The target is bacterial allophanate hydrolase: MMSTNPAATRDAAPVQLPFIVSDVTALTANPDLIPWRRFREGVEIHQLYGSGDAGASAALLRYAPGASVPQHVHRGHEHIFVLTGSQSDERGHHRAGTLVVNTPGTRHSVSSAEGCIVLAIWEQPVVFI

The starting antibody Fv, numbered sequentially along each chain: VH: EVQLVESGGGLVQPGGSLRLSCAASGFTITNDDMNWVRQAPGKGLEWVGEIRSKMYSYTTHYAESVKGRFTISRDDSKNSLYLQMNSLKTEDTAVYYCARLYWGPLSPGSYVLIMDPWGQGTTVTVSS VL: DIVMTQTPLSLSVTPGQPASISCKSSQSLTLLPGRTYLNWVLQKPGQSPQRLIYEASNRDSGVPDRFSGSGSGTDFTLKISRVEAEDVGVYYCMQDSKLTTFGQGTKLEIK

Modelled complex:
């Protein structure tokens, strides 16, 4: 008896399979090879997983020099690992190698004078004010 | 009134060159990404390429069908966009539109990506 | 590149009847909340293209409420509840999350 792989033959949204992104920091050495999409003025996104409408998601974000993200509220933990450059918020200036953790119920805005690339991981989508 | 007006179209032989212009009025293009889109006779819309704003150092991207032959440039001080077309082929025959791509407000704190306005088009005919 | 596929490529509709156009993308256009990179553009005969629907379901200013857009992920639909004579033209889906790409177009005619 032969059965087809349901994820391969149906129109239903596929289950996200486990995957590996080897050497994330090396990806940022050639950032123009990353298939960025426009996210906000001055900010591009490369989604790693998650649909963005509910639940957890992760992405790379690229800030152009002078870009900012307006104030937003965290509905779950937001983890920001700065891979290149730097970004600033109300708690300081965060250079490459910094992990910023924003906890549920908190809010902030972010700017990046020199530009940056960050790994962002969200338990829940943020809400812009 | 917000407008884009293309000019410079005409008849040219295969292998020839043309330079198209797009003049903006009623807004400034400084912070916007600018695009060229073409439409061959009886065919659908085909994206030709873009030139990004100064924030992105005016980087350009092209459809594979025109890469290496077409060059997009802009002059923000003249509020103008240009398309230099070299080594023209008969399949480049089309109406060429310019279009603005920008982040427009939807509601407080919310922005959406908008391709508007479009110009009225300028016709390029490549034939022997 | 993100490939956009429209069906049908042509519609002939009696005035007052509904019309429906499907658009499928080769990659998801629904990323973070509030980000759906699917637009509908109408090119009326002899005119340049004009925006109709943005972010899958939002009507542009001046677009009648008989037009509605829906969908998420890779599957999107434009509906016209009652087609009128001024609705003739070619309807394109397009995405602008990456390098802009268009569907093939759907020509709407009145029969």
């Amino acid at each position: 008896m032969m059965s087809t792989n349901p994820a391969a033959t149906r129109d239903a949204a596929p289950v996200q399979l486990p995957f590996i992104v080897s050497d994330v920091t090396a990806l940022t050495a050639n950032p123009d090879l990353i298939p960025w999409r426009r996210f906000r003025e001055g900010v591009e996104i490369h989604q790693l997983y998650g649909s963005g409408d509910a639940g957890a998601s992760a992405a790379l974000l690229r800030y152009a020099p002078g870009a900012s993200v307006p104030q937003h509220v965290h509905r779950g933990h937001e983890h920001i690992f700065v891979l290149t450059g730097s970004q600033s918020d109300e708690r300081g200036h965060h250079r490459a190698g910094t992990l910023v953790v924003n906890t549920p119920g908190t809010r902030h805005s972010v700017s990046s004078a020199e530009g940056c690339i960050v790994l962002a991981i969200w338990e829940q989508p943020v809400v812009f004010i | 009134e917000v407008q884009l007006v293309e000019s410079g179209g005409g008849l040219v032989q295969p292998g020839g060159s043309l330079r198209l212009s797009c003049a903006a009025s009623g807004f400034t293009i400084t912070n916007d990404d600018m695009n060229w889109v073409r439409q061959a006779p009886g065919k659908g819309l085909e994206w030709v390429g873009e030139i990004r704003s100064k924030m992105y150092s005016y980087t350009t991207h092209y459809a594979e069908s025109v890469k290496g032959r077409f060059t997009i440039s802009r002059d923000d001080s003249k509020n103008s966009l240009y398309l230099q077309m070299n080594s023209l082929k008969t399949e480049d025959t089309a109406v060429y539109y310019c279009a603005r791509l920008y982040w427009g407000p939807l509601s407080p704190g919310s922005y959406v990506l908008i391709m508007d306005p479009w110009g009225q088009g300028t016709t390029v005919t490549v034939s022997s | 590149d993100i490939v956009m596929t429209q069906t049908p490529l042509s519609l002939s509709v009696t005035p007052g009847q509904p019309a429906s156009i499907s658009c499928k993308s080769s990659q998801s256009l629904t990323l973070l909340p509030g980000r759906t990179y699917l637009n509908w553009v109408l090119q009326k005969p002899g005119q340049s293209p004009q925006r109709l629907i943005y972010e899958a379901s939002n009507r542009d200013s001046g677009v009648p409420d008989r037009f509605s857009g829906s969908g998420s992920g890779t599957d999107f639909t434009l509906k016209i509840s009652r087609v009128e004579a001024e609705d003739v033209g070619v309807y394109y889906c397009m995405q602008d999350s990456k390098l802009t790409t268009f569907g093939q177009g759907t020509k709407l005619e009145i029969k």

All structures and binding effects here came from computation, not experiment.

## Design 1: VH 111

Glutamate in place of VH Tyr111, in CDR-H3, raised predicted affinity. The tyrosine had only grazed target Arg40, whereas glutamate packed against it, formed a salt bridge and hydrogen-bonded to the backbone of target Glu41. That apparently outweighed the nearby negative charge of Glu41, and this became the parent sequence.

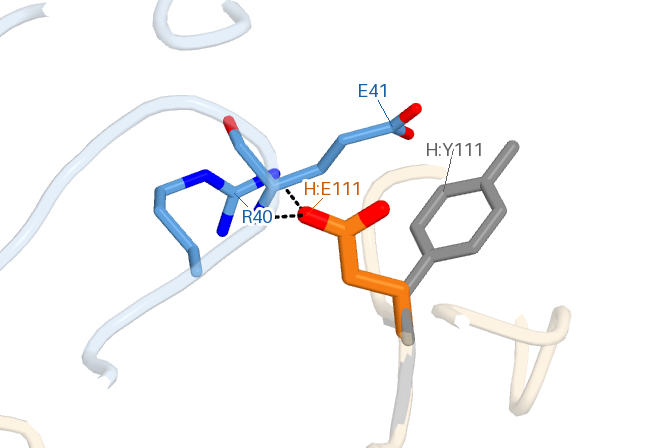
Glutamate (orange) in place of VH Tyr111 (gray), with target Arg40 and Glu41 (blue). Each close-up shows one of several predicted models, with close polar atoms joined by dashes; some don't hold up in repeat predictions, and the text doesn't count them.

## Design 2: VH 109, VL 32

Phenylalanine in place of VH Gly109 (CDR-H3) and glutamine in place of VL Leu32 (CDR-L1) gave a predicted loss. Leucine had packed against target Phe39, Ile45, Gly52, Ser57 and Trp122; glutamine kept only Phe39. The new phenylalanine reached target Ile129. Lost packing was a plausible cause, though neither replacement was tested alone.

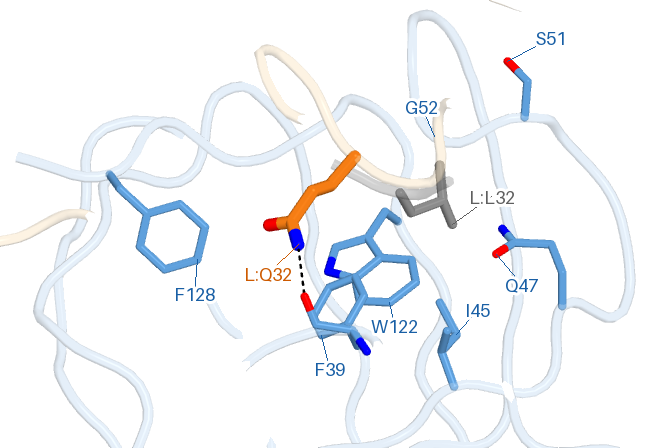
Glutamine in place of VL Leu32, with target Phe39, Ile45 and Trp122.

## Design 3: VH 103, VL 33

With glutamate in place of VH Trp103 (CDR-H3) and isoleucine in place of VL Pro33 (CDR-L1), predicted affinity fell sharply. Tryptophan had lain along target Arg38 through Glu41. Glutamate made a salt bridge to Arg38 but lost Phe39, while isoleucine gave up proline's contacts with target Phe39 and Phe128. The binder also shifted, suggesting that one or both rings had helped seat it.

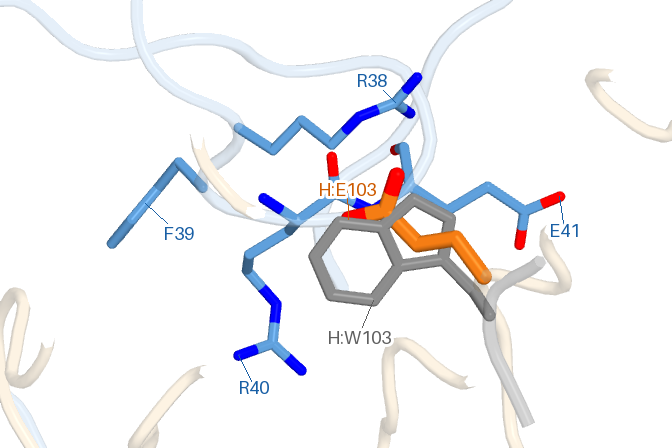
Glutamate in place of VH Trp103, with target Arg38 through Glu41.

## Design 4: VL 97 and 98

Glutamate in place of VL Ser97 and valine in place of VL Lys98, both in CDR-L3, lowered predicted affinity. Glutamate turned serine's hydrogen bond with target Arg37 into a salt bridge, and valine packed there as lysine had. The cost may have arisen elsewhere: VH Asp33 lost its salt bridge to target Arg38, and VL Ser28 its backbone hydrogen bond to target Arg37.

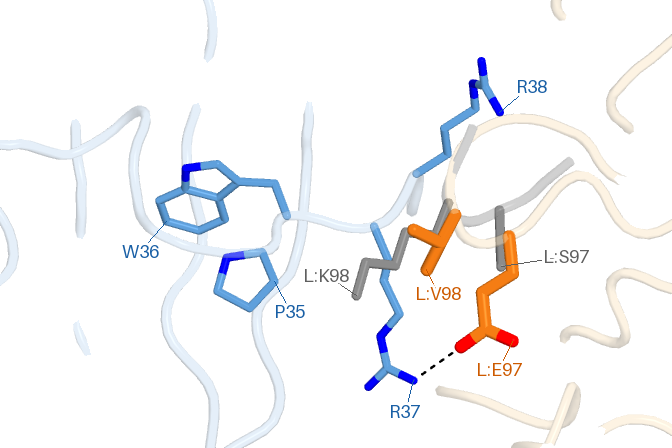
Glutamate and valine in place of VL Ser97 and Lys98, with target Arg37 and Arg38.

## Design 5: VH 33 and 101, VL 97 and 99

Isoleucine in place of VH Asp33 (CDR-H1), tryptophan in place of VH Leu101 (CDR-H3), and threonine and valine in place of VL Ser97 and Leu99 brought a predicted loss. Target Arg38 lost the aspartate's salt bridge and the packing of VH Leu101, and their successors scarcely reached it. Threonine kept the backbone hydrogen bond to Arg38, while valine made no lasting contact. A looser hold on that arginine probably contributed.

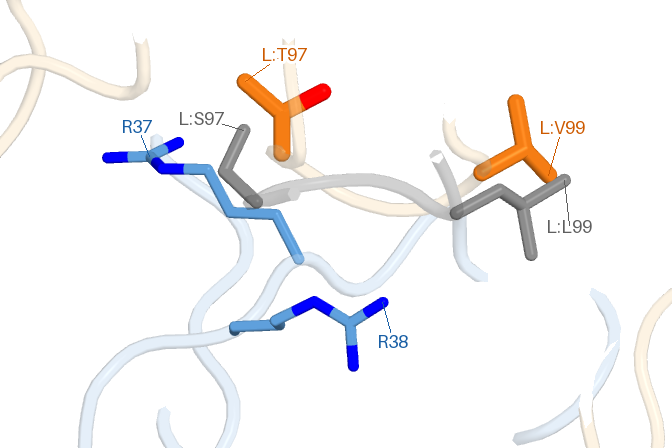
Threonine and valine in place of VL Ser97 and Leu99, with target Arg37 and Arg38.

## Design 6: VH 33, VL 37

Tyrosine in place of VH Asp33 and phenylalanine in place of VL Tyr37 (CDR-L1) produced a predicted gain. Both rings packed against target Arg38, replacing the aspartate's salt bridge and the old tyrosine's hydrogen bonds to the target backbone. Aromatic rings can suit arginine's flat, charged end, but neither replacement could be credited alone. Both entered the parent sequence.

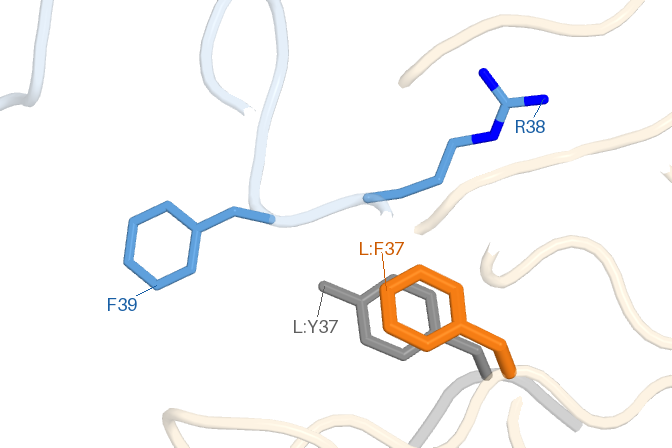
Phenylalanine in place of VL Tyr37, with target Arg38 and Phe39.

## Design 7: VH 33

Glutamine in place of VH Tyr33 left predicted affinity about level. A hydrogen bond to target Arg38 replaced the ring's packing, seemingly an even trade. The parent sequence kept tyrosine.

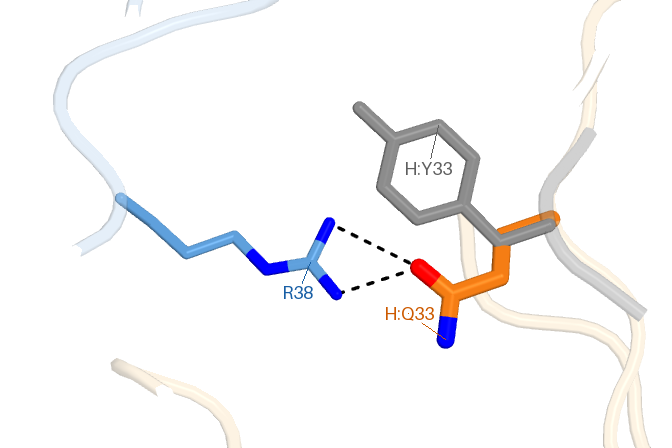
Glutamine in place of VH Tyr33, with target Arg38.

## Design 8: VL 32

With methionine in place of VL Leu32, predicted affinity fell. Methionine retained leucine's packing partners and added target Phe39 and Trp122, but the backbone hydrogen bond to target Gln47 disappeared. That bond, or the cost of ordering a more flexible side chain, may have mattered more than the extra contact.

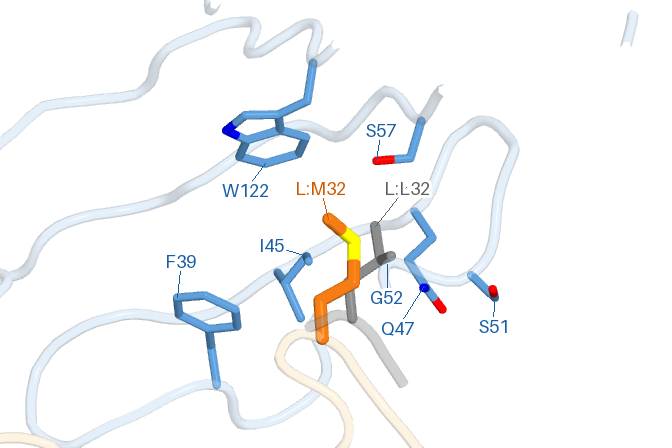
Methionine in place of VL Leu32, with target Phe39, Gln47 and Trp122.

## Design 9: VH 109, VL 33

Proline in place of VH Gly109 and phenylalanine in place of VL Pro33 made little difference to predicted affinity. The new proline, like glycine, only brushed target Phe128. Phenylalanine kept the contact with target Phe39, added Trp122 and Pro125, and made a backbone hydrogen bond to Gly52. These added contacts did not explain the flat result, and the parent sequence stood.

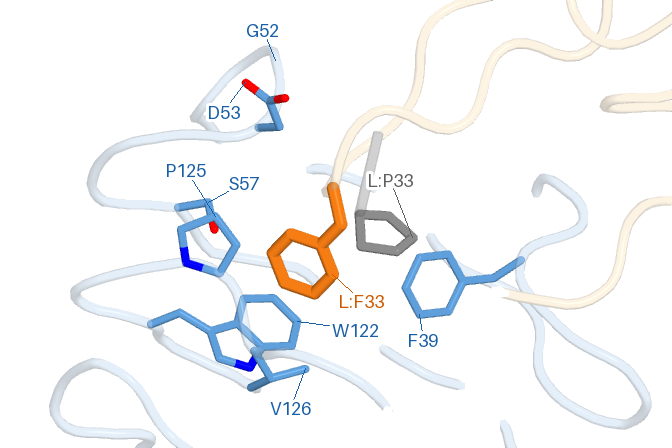
Phenylalanine in place of VL Pro33, with target Phe39, Trp122 and Pro125.

## Design 10: VH 111, VL 31, 34 and 96

Tryptophan in place of VH Glu111, glutamine in place of both VL Leu31 and Gly34 (CDR-L1), and methionine in place of VL Asp96 (CDR-L3) caused a large predicted loss. Previously, the glutamate had paired with target Arg40, the leucine had packed against Arg37 and Gln47, and the aspartate's backbone had bonded to Arg38. This design could not be placed reliably on the target, so the cause remained unresolved.

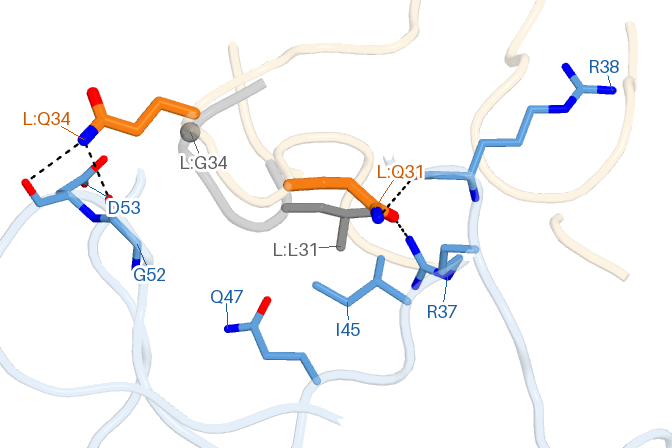
Glutamines in place of VL Leu31 and Gly34, with target Arg37, Gln47 and Gly52.

## Design 11: VH 106

Arginine in place of VH Leu106, in CDR-H3, left predicted affinity essentially unchanged. Leucine had made no stable contact, while arginine formed a salt bridge with target Glu41, perhaps only repaying the cost of shedding water. It was not carried forward.

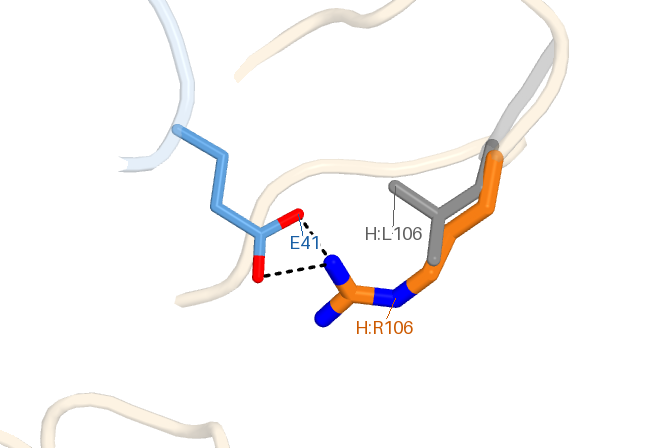
Arginine in place of VH Leu106, with target Glu41.

## Design 12: VH 33, 104 and 109, VL 33

With aspartate, lysine and proline in place of VH Tyr33, Gly104 and Gly109, plus phenylalanine in place of VL Pro33, predicted affinity rose. Aspartate restored the salt bridge to target Arg38. Proline now packed against target Pro70, Phe128 and Ile129, its backbone bonding to Arg40, and phenylalanine reached beyond target Phe39 to Trp122, Pro125 and Val126.

Those two rings had been neutral in design 9, so the aspartate, the lysine or both presumably tipped the balance. Lysine, like the glycine before it, had no persistent target contact, though it might have reshaped CDR-H3. All four replacements joined the parent sequence.

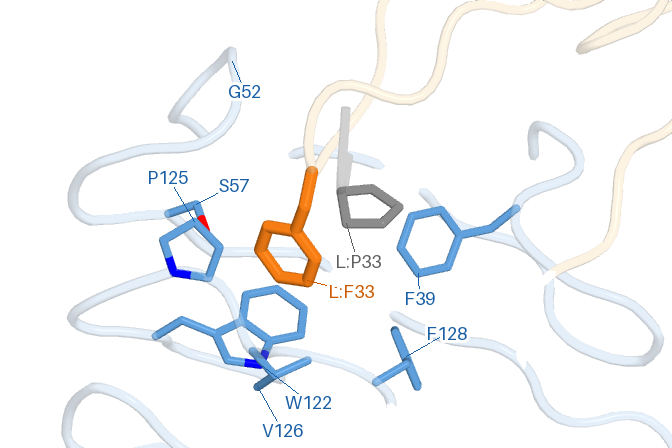
Phenylalanine in place of VL Pro33, with target Phe39, Trp122, Pro125 and Val126.

## Design 13: VL 31 and 32

Isoleucine in place of VL Leu31 and asparagine in place of VL Leu32 held predicted affinity roughly steady. Isoleucine exchanged target Arg37 for Phe39. Asparagine packed less than leucine but hydrogen-bonded to target Gln47 and Ser57, which may have compensated. Neither was kept.

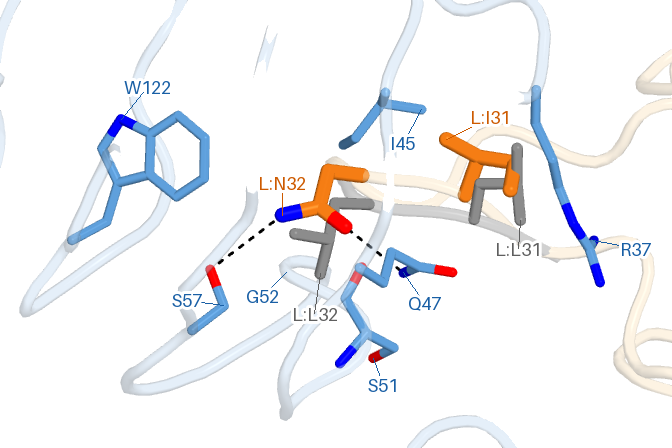
Isoleucine and asparagine in place of VL Leu31 and Leu32, with target Arg37, Gln47 and Ser57.

## Design 14: VH 109, VL 27, 32 and 34

Tyrosine in place of VH Pro109, with tyrosine, phenylalanine and serine in place of VL Gln27, Leu32 and Gly34, led to a predicted loss. VH Tyr109 kept only target Ile129, and VL Tyr27 traded a hydrogen bond to target Arg37 for packing. Serine bonded to target Asp53 instead of Gly52. Phenylalanine packed more widely but, like methionine earlier, lost the backbone bond to target Gln47. Any of these could have contributed, and the parent sequence was retained.

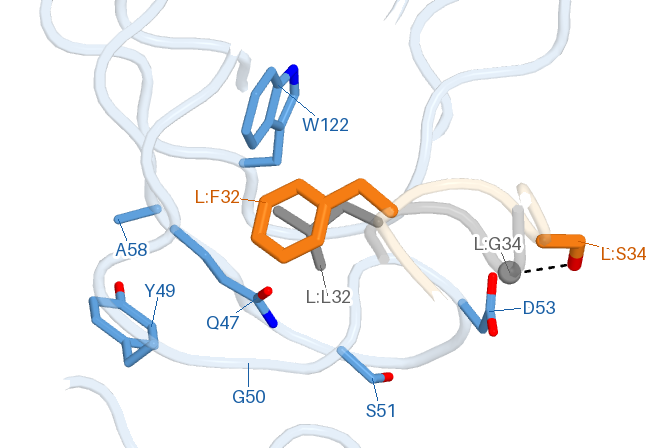
Phenylalanine and serine in place of VL Leu32 and Gly34, with target Gln47, Asp53 and Trp122.

## What the predictions favored

Design 12 was the best, with a large predicted gain over the start. It carried VH Lys104, Pro109 and Glu111 and VL Phe33 and Phe37: VH: EVQLVESGGGLVQPGGSLRLSCAASGFTITNDDMNWVRQAPGKGLEWVGEIRSKMYSYTTHYAESVKGRFTISRDDSKNSLYLQMNSLKTEDTAVYYCARLYWKPLSPPSEVLIMDPWGQGTTVTVSS VL: DIVMTQTPLSLSVTPGQPASISCKSSQSLTLLFGRTFLNWVLQKPGQSPQRLIYEASNRDSGVPDRFSGSGSGTDFTLKISRVEAEDVGVYYCMQDSKLTTFGQGTKLEIK

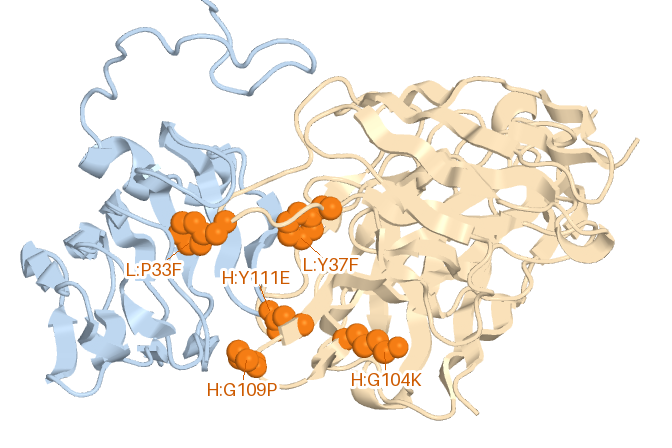
The final complex, with the target pale blue, the binder pale orange and side chains that differ from the start as orange spheres.

The predictions favored a binder built around target Arg37 through Glu41. Acidic VH Asp33 and Glu50 paired with target Arg38, although tyrosine or glutamine also served at VH 33. VH Glu111, facing target Arg40, was the only replacement to give a predicted gain alone. VH Trp103 and VL Phe37 supplied aromatic packing along the same stretch.

Beside it, the favored combination put compact proline at VH 109 and phenylalanine at VL 33 against hydrophobic target residues. At VL 32, it paid to keep a hydrogen bond to target Gln47, as leucine and asparagine did. The predictions disfavored designs with larger side chains at VL 32, aromatics at VH 109, or new salt bridges accompanied by lost contacts around target Arg38 and Phe39.